# Substitutions in an antibody Fv directed at YgiN

The target is the bacterial quinol monooxygenase YgiN.

Target sequence (residues cited without a prefix): MKDETKSSGVATTPSPGPTPDPAPSPGEHPHRGVRVSGRDGAEGPKAFYIHIEALPGKEDQVVRMLEDILGCVEEEPATGPWYAVRYSQTTFGIFEVFPDLAGRQAHVEGGGGDIFRDVERMNALLAYPAHVHRLDVLMSKEVFARR

Starting Fv (heavy chain H: and light chain L:, each numbered sequentially): VH: QVQLQQSGAELVKPGASVKLSCKASGYDITKEATYWVKQRPGQGLEWIGEIIEDFGYTNFNEKFKSKATLTVDKSSSTAYMQLSSLTSEDSAVYYCTRGEYFDYWGQGTLVTVSA VL: DIQMTQSPASLSVSVGETVTITCRASENIYKELAWYQQKQGKSPQLLVYAASNLADGVPSRFSGSGSGTQYSLKINSLQSEDFGSYYCQHGARKYLTFGGGTKLEIK

Predicted structure:
């Protein structure tokens, strides 16, 4: 690998990456709220994957946060598809797609972005910073046709 | 080849403001965190704050939260730090650096606050 | 917030010696620690990230180790270009903090 950028893909110097530490108590180990990684390629569809680890006992509040973000997304013509997903009791994610960088930037400037920029709220809900991964969409298949 | 080129030395009076620049080449400055670090003469390093422009994110050392303002201008590929209400305690070399582990540093800008 | 205690503050040594610089955090920083070298009149340069990973281009005589609250930078067989100041830094929490520095001088 010769790419010196922070873009992932080929690891020649293993990084600790987003591996979560043991889950702390709320407020015990304040964190930076959000971590943003990845690079954008030239042109084309863009995405985010956001890894979200809830503090124990805050899982329902994280689901409510995801519902609030969905409300913002439904008003965004350039955001979609959008999925909030749950991997385990405390581990969640968001996968979302945009037609281009401008669409993704509009999403970042919206209400969902305001939530992730609120460091105090992120510390109240999450064990670790929400990890936002910038992605290029290489290929996709429409799952459900609509008229 | 990543490079960070900082603006030249500043001689300013107490109470004034100064705006320091950090021009990035070899990468998209809006996508990476840019960090600012203070070093007083003969002293150690002190982190000021960070900015990720395309996410609208900033985070500051509490000591500098009311002292420093961070911005990025995408069209010129330049990060800026404005220091306000300068005192002699603000006389230092100021560095910009980037990345999660500060892998590239600017050459530093000397700010001298003198009556 | 996390305090970083770096020792020694200064060290006089000869070319060819082996030195160890230590950094202690006030709480667990989970190996989220970096080491920097700063030569007189120059910008800092990254030596080690994530406690033990050598940055690109750094000679193998440098090594980092540690976990929890205790971390070390070791320099085997000092060269004349290794004299200068060394700093640890954590990035594990909301604020980033540098250690107080170690000035490495020729005896």
């Amino acid at each position: 690998m010769k790419d010196e950028t922070k873009s992932s893909g080929v690891a020649t110097t293993p990084s600790p990456g987003p591996t979560p530490d043991p889950a702390p108590s709320p407020g015990e180990h304040p964190h930076r709220g959000v971590r943003v990684s990845g690079r954008d390629g030239a042109e084309g569809p863009k995405a985010f994957y956001i890894h979200i680890e809830a503090l124990p006992g805050k899982e329902d509040q994280v689901v409510r946060m995801l519902e609030d973000i969905l409300g913002c997304v439904e008003e965004e013509p350039a955001t979609g598809p959008w999925y909030a997903v749950r991997y385990s009791q405390t581990t969640f994610g968001i996968f979302e797609v945009f037609p281009d960088l401008a669409g993704r930037q509009a999403h970042v400037e919206g209400g969902g972005g305001d939530i992730f920029r609120d460091v105090e709220r992120m510390n109240a809900l999450l064990a670790y910073p929400a990890h936002v991964h910038r992605l290029d969409v290489l290929m996709s298949k429409e799952v459900f046709a609509r008229r | 080849q990543v490079q960070l080129q900082q603006s030249g030395a500043e001689l300013v009076k107490p109470g004034a403001s100064v705006k320091l620049s950090c021009k990035a080449s070899g990468y998209d400055i809006t996508k990476e965190a840019t960090y600012w670090v203070k070093q007083r003469p003969g002293q150690g390093l002190e982190w000021i704050g960070e900015i990720i422009e395309d996410f609208g994110y900033t985070n500051f050392n509490e000591k500098f939260k009311s002292k420093a303002t961070l911005t990025v201008d995408k069209s010129s590929s330049t990060a800026y730090m404005q220091l306000s209400s300068l005192t002699s305690e603000d006389s230092a070399v100021y560095y910009c650096t980037r990345g999660e582990y500060f892998d590239y540093w600017g050459q530093g800008t000397l700010v001298t606050v003198s009556a | 917030d996390i305090q970083m205690t770096q020792s020694p503050a200064s060290l006089s040594v000869s070319v060819g010696e082996t030195v160890t610089i230590t950094c202690r955090a006030s709480e667990n920083i989970y190996k989220e620690l970096a080491w920097y070298q700063q030569k007189q009149g120059k910008s800092p340069q990254l030596l080690v990230y994530a406690a033990s990973n050598l940055a690109d281009g750094v000679p193998s005589r440098f090594s980092g180790s540690g976990s929890g609250t205790q971390y070390s930078l070791k320099i085997n067989s000092l060269q004349s270009e290794d004299f200068g100041s060394y700093y640890c830094q954590h990035g594990a929490r909301k604020y980033l903090t540098f250690g107080g520095g170690t000035k490495l001088e020729i005896k």

All structures and outcomes here come from computation rather than experiment.

## Step 1: aspartate in place of H:Tyr101, valine in place of L:Ala92

Predicted binding of this variant is severely impaired relative to the starting design, which remains the template, the best design so far. H:Tyr101 in CDR-H3 only grazes target Lys6, and L:Ala92 in CDR-L3 has no stable target contact, yet the variant cannot be placed reliably. Lost contacts do not explain this, and the two effects cannot be separated.

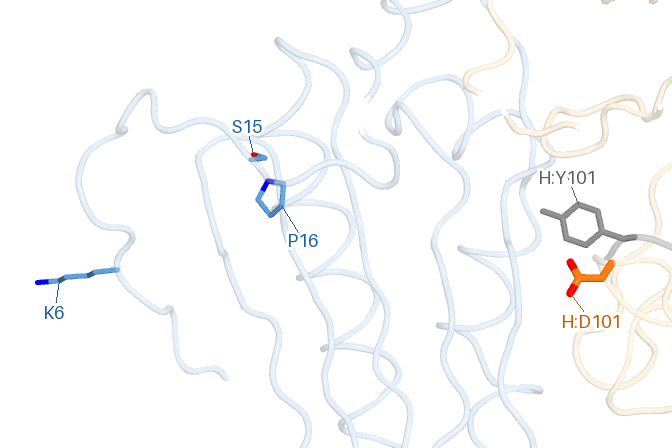
Aspartate in place of H:Tyr101, with the old side chain gray, the new one orange and target Lys6, Ser15 and Pro16 blue. These views use one predicted model apiece and draw its polar contacts as dashes; only those that persist from model to model count as bonds in the text.

## Step 2: asparagine in place of L:Glu32, glutamine in place of L:Lys94

With these two amides, predicted affinity worsens sharply, and neither is kept. L:Glu32 in CDR-L1 has no consistent partner. L:Lys94 in CDR-L3 lies against Pro30 and Val119 and shares a backbone hydrogen bond with Pro30. The variant has no dependable binding mode. Only the lysine engages the target, but either substitution could be responsible.

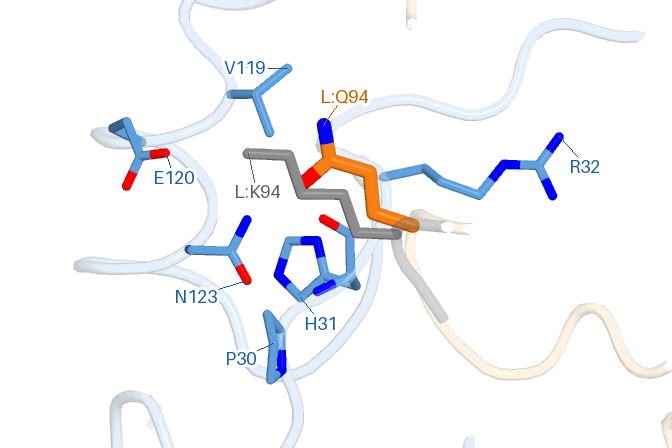
Glutamine in place of L:Lys94, overlaid on the template pose near target Pro30 and Val119.

## Step 3: phenylalanine in place of H:Tyr35

With H:Phe35, modelled binding improves over the template, and the substitution is carried forward. The CDR-H1 tyrosine hydrogen-bonds to Arg32, whereas phenylalanine, lacking the hydroxyl, hardly reaches it. That bond is evidently dispensable. The pose shifts and may fit better overall, but the local contacts do not explain the gain.

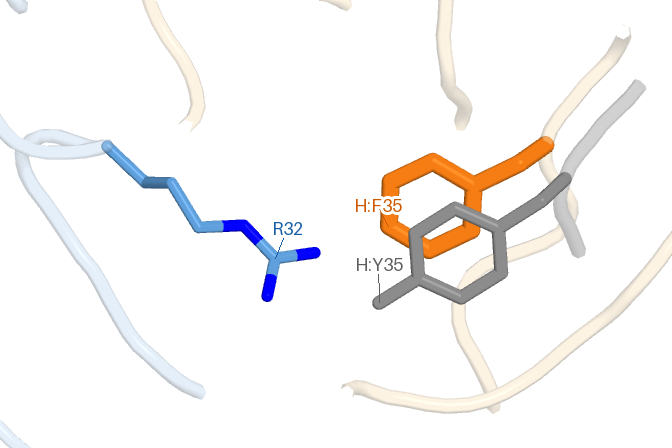
Phenylalanine in place of H:Tyr35, beside target Arg32.

## Step 4: leucine in place of H:Phe55

The H:Leu55 variant is predicted to bind far more weakly and is dropped. H:Phe55 in CDR-H2 nestles among Val34, Val36, Val108, Phe116, Arg117 and Val132, with a backbone hydrogen bond to Arg117. Leucine yields no reliable complex. Hydrophobicity alone therefore seems insufficient, and this largely nonpolar pocket probably needs the size and flat face of the ring.

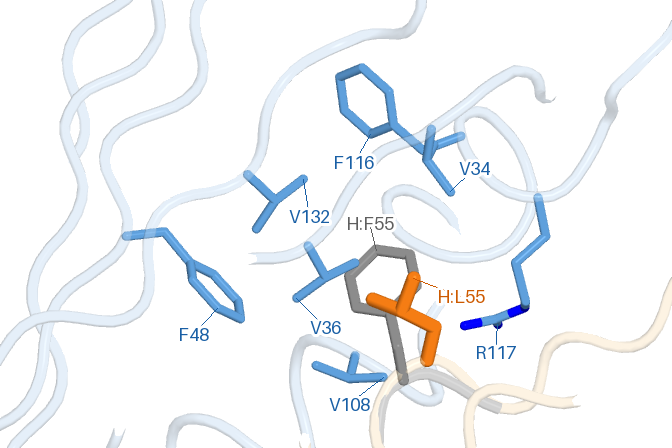
Leucine in place of H:Phe55, overlaid on the template pose among target Val34, Val36, Val108 and Phe116.

## Step 5: arginine in place of L:Lys94

Predicted affinity rises greatly with L:Arg94, and this variant becomes the template. The lysine it replaces contacts only Pro30. Arginine lies along Pro30, His31, Arg32 and Val119 and restores the backbone hydrogen bond with Pro30. As the pose shifts, H:Glu32 gains a salt bridge with Arg39, and L:Arg93 a backbone hydrogen bond to Arg32. Since the charge is unchanged, the benefit probably comes from arginine's longer reach and broad guanidinium group.

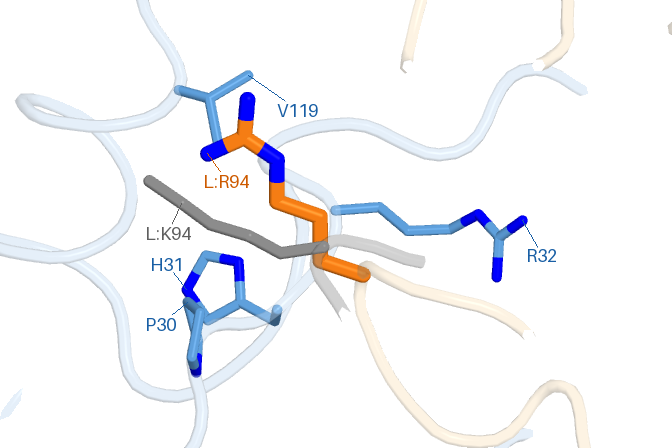
Arginine in place of L:Lys94, with target Pro30, His31, Arg32 and Val119.

## Step 6: leucine in place of both H:Phe55 and L:Arg94

With two leucines, computed binding deteriorates steeply, so the template stands. The variant gives up both the ring in the nonpolar pocket and the arginine along Pro30 to Arg32, and its placement is uncertain. H:Leu55 is damaging by itself in step 4, so this result says little about L:Leu94.

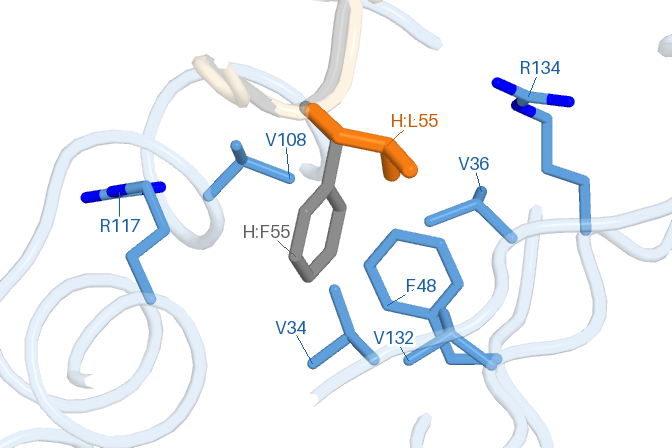
Leucine in place of H:Phe55, overlaid on the template pose with target Val34, Val36, Phe48 and Val132.

## Step 7: proline in place of H:Asp54

The H:Pro54 variant is severely impaired in predicted binding and is set aside. The CDR-H2 aspartate forms a salt bridge with Arg134, despite the like charge of nearby Asp40. With proline, no credible pose emerges. Proline removes the charge and constrains the backbone next to H:Phe55, and both effects may matter.

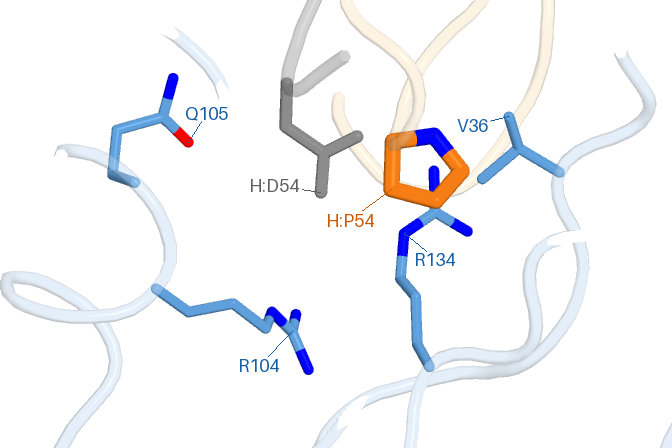
Proline in place of H:Asp54, overlaid on the template pose near target Gln105 and Arg134.

## Step 8: serine in place of H:Phe55, glutamine in place of L:Arg93

Expected affinity falls sharply with this pair, which is not retained. In the template, H:Phe55 fills its pocket, while L:Arg93 in CDR-L3 rests on His29 and makes a backbone hydrogen bond to Arg32. The variant has no well-defined pose. A small polar serine in the pocket could account for this, though neither substitution is isolated.

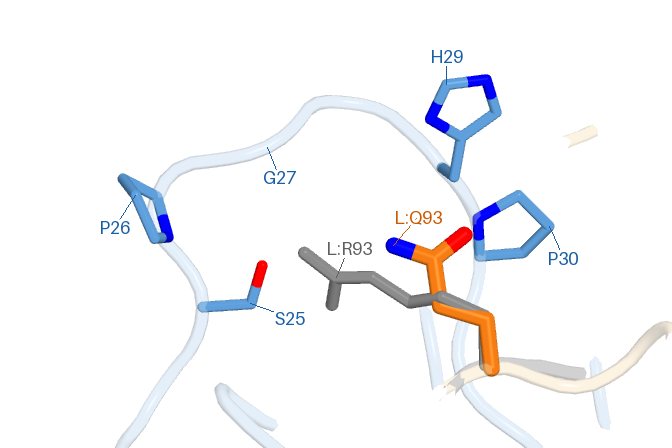
Glutamine in place of L:Arg93, overlaid on the template pose beside target His29 and Pro30.

## Step 9: isoleucine in place of H:Lys31, aspartate in place of H:Tyr57

Modelled binding drops far below that of the template, which is kept. H:Lys31 in CDR-H1 forms a salt bridge with Asp40 and a backbone hydrogen bond to Arg134. H:Tyr57 in CDR-H2 leans on Val34 and hydrogen-bonds to the Arg32 backbone. The variant cannot be positioned with confidence, and either loss could be the cause.

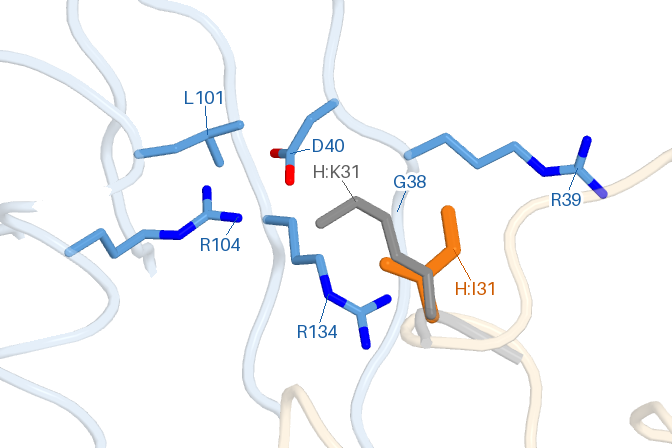
Isoleucine in place of H:Lys31, overlaid on the template pose near target Asp40, Arg104 and Arg134.

## Step 10: glutamate in place of H:Lys31, leucine in place of H:Gly56

This variant is predicted to bind better, and both substitutions enter the template. H:Glu31 trades the salt bridge with Asp40 for a hydrogen bond to its backbone, contacts Arg39 and retains its packing and backbone bond with Arg134. It brings a like charge near Asp40 but removes one near Arg104 and Arg134, which may suit this arginine-rich patch.

In CDR-H2, H:Gly56 only brushes Arg117, whereas leucine covers Val108, Glu109 and Arg117, plausibly burying more surface. The pose shifts, and L:Tyr30 meets Pro22. Neither substitution can be credited alone.

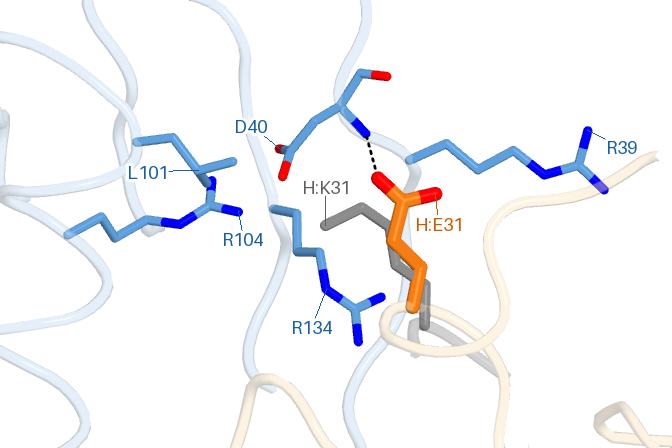
Glutamate in place of H:Lys31, with target Arg39, Asp40, Arg104 and Arg134.

## Step 11: glutamate in place of H:Asp54, lysine in place of H:Phe55

Predicted affinity worsens greatly, and the pair is discarded. H:Glu54 loses the Arg134 salt bridge and merely skims Gln105. H:Lys55 keeps the backbone bond to Arg117 but leaves the nonpolar residues for Glu109, consistent with the cost of burying a charge. In the altered pose, H:Glu31 loses its hydrogen bonds to Asp40 and Arg134. H:Thr30 gains a backbone bond to Arg134, and H:Glu53 pairs with Arg104 while approaching the like-charged Asp40, but these new contacts evidently do not compensate.

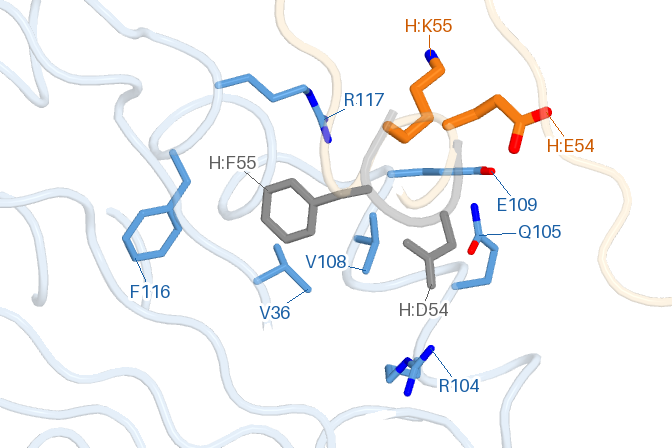
Glutamate in place of H:Asp54 and lysine in place of H:Phe55, with target Gln105, Glu109 and Arg117.

## Step 12: tyrosine in place of H:Phe35

With tyrosine restored, computed binding holds about steady, and the template keeps phenylalanine. Neither residue now contacts the target consistently. The advantage of phenylalanine in step 3 thus appears to depend on the surrounding sequence and pose.

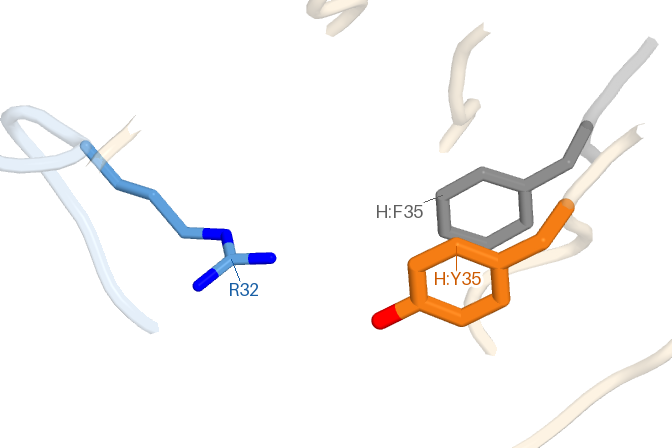
Tyrosine in place of H:Phe35, with target Arg32.

## Step 13: serine in place of H:Asp54

The H:Ser54 variant is impaired in predicted binding and is not adopted. Serine still touches Arg134, but a hydrogen bond replaces the salt bridge. This suggests that attraction to Arg134 outweighs repulsion from Asp40. The loss is smaller than with proline, perhaps because serine preserves a polar contact and backbone freedom.

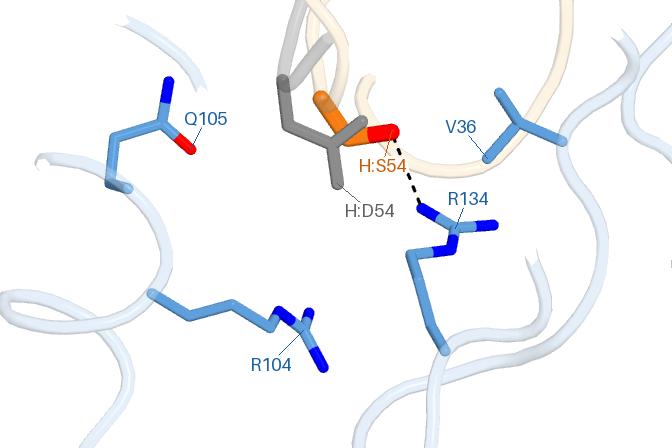
Serine in place of H:Asp54, with target Gln105 and Arg134.

## Step 14: arginine in place of H:Tyr57

Expected affinity is much lower with H:Arg57, leaving the template unchanged. Tyrosine supplies both packing against Val34 and a hydrogen bond to the Arg32 backbone, while the variant finds no trustworthy pose. Arginine probably matches the valine surface poorly and may also be repelled by Arg32.

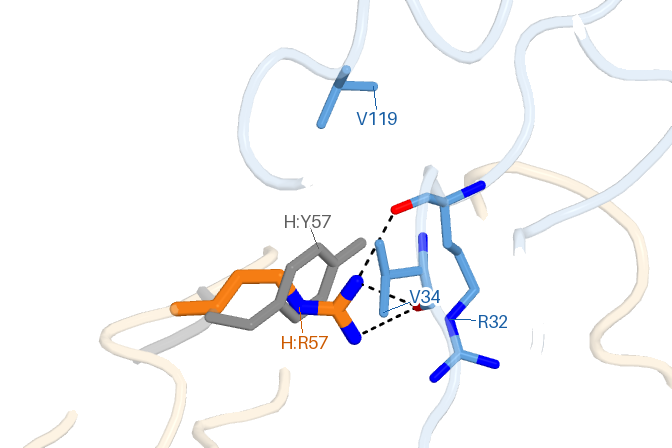
Arginine in place of H:Tyr57, with target Arg32, Val34 and Val119.

## Step 15: valine in place of H:Phe35, tyrosine in place of L:Glu27

Modelled binding improves over the template, and both substitutions are carried forward. H:Val35, like the phenylalanine, has no stable target contact. L:Glu27 in CDR-L1 touches and hydrogen-bonds to His29 but lies near the like-charged Glu28. Tyrosine stays against His29, removes that repulsion and bonds to the Ser25 backbone instead. The pose shifts, and L:Asp1 loses a backbone bond to His29. The contacts point toward the tyrosine, but an indirect contribution from valine cannot be excluded.

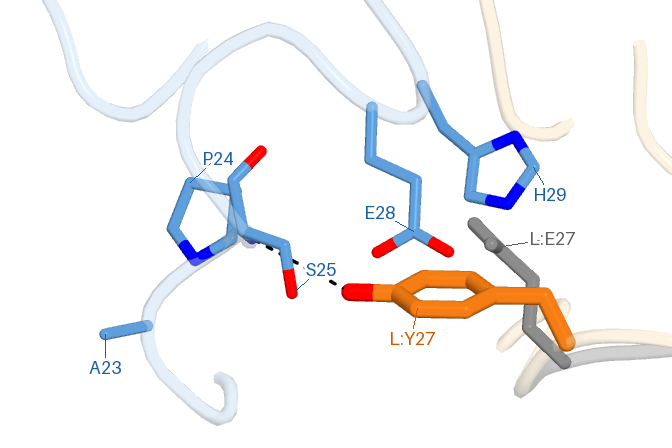
Tyrosine in place of L:Glu27, with target Ser25, Glu28 and His29.

## Step 16: phenylalanine in place of L:Tyr27

Predicted binding of the L:Phe27 variant is essentially unchanged, and tyrosine stays. Phenylalanine loses the Ser25 hydrogen bond but, in a shifted pose, rests against Pro24 as well as His29. Either the hydroxyl contributes little or the added packing offsets its loss.

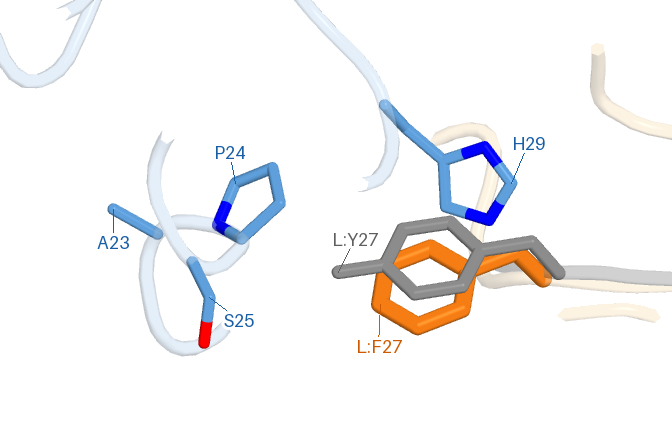
Phenylalanine in place of L:Tyr27, with target Pro24, Ser25 and His29.

## Step 17: tyrosine in place of H:Ile52, glycine in place of H:Leu56

Computed affinity worsens sharply, and the template is retained. H:Ile52 in CDR-H2 sits against Val36, whereas tyrosine makes no lasting contact. Glycine gives up the leucine's packing with Glu109 and Arg117, scarcely reaching the latter. As the pose moves, H:Tyr57 leaves Val34, and L:Arg93 exchanges its bond to Arg32 for one to the His29 backbone. Added bulk at one position and lost packing at the other may both contribute.

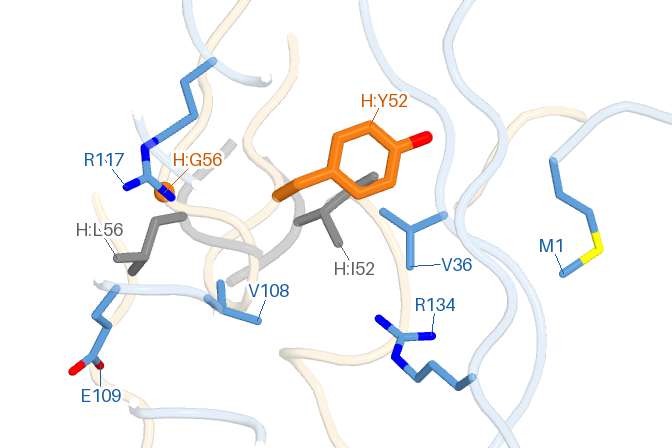
Tyrosine in place of H:Ile52 and glycine in place of H:Leu56, with target Val36, Glu109 and Arg117.

## The resulting design

The best design overall comes from step 15. It carries H:Glu31, H:Val35, H:Leu56, L:Tyr27 and L:Arg94, has a confidently modelled interface and is predicted to bind far better than the starting Fv.

Final sequence: VH: QVQLQQSGAELVKPGASVKLSCKASGYDITEEATVWVKQRPGQGLEWIGEIIEDFLYTNFNEKFKSKATLTVDKSSSTAYMQLSSLTSEDSAVYYCTRGEYFDYWGQGTLVTVSA VL: DIQMTQSPASLSVSVGETVTITCRASYNIYKELAWYQQKQGKSPQLLVYAASNLADGVPSRFSGSGSGTQYSLKINSLQSEDFGSYYCQHGARRYLTFGGGTKLEIK

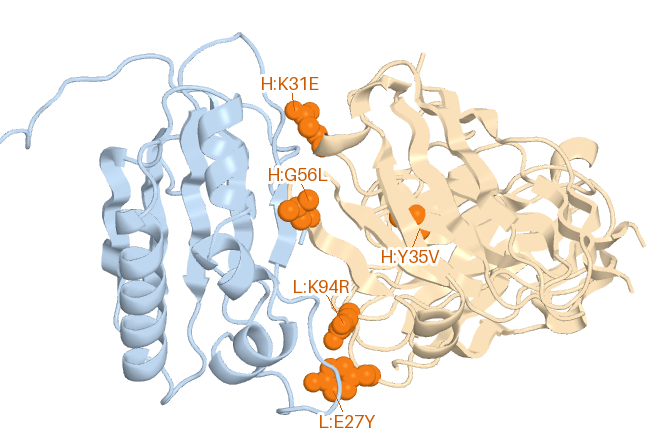
The final complex, with the target pale blue, the binder pale orange and side chains that differ from the start as orange spheres.

## What the predictions favor against YgiN

The predictions favor an interface built on CDR-H2 and CDR-L3. Single substitutions give the clearest evidence: an aromatic H:Phe55 for the valine-rich pocket, an acidic H:Asp54 opposite Arg134, H:Tyr57 for Val34 and the Arg32 backbone, and L:Arg94 rather than lysine along Pro30 to Arg32. The final model also retains salt bridges from H:Glu50 to Arg32 and H:Glu100 to Arg35, although neither is tested.

Paired substitutions give more tentative support to aliphatic side chains at H:Ile52 and H:Leu56, an acid at H:Glu31 and a ring at L:Tyr27, where phenylalanine serves about equally well. The position of H:Val35 shows no consistent preference.

The models disfavor replacing the H:Phe55 ring, even with leucine, removing the charge of H:Asp54, especially with proline, and putting a charged residue in place of H:Tyr57.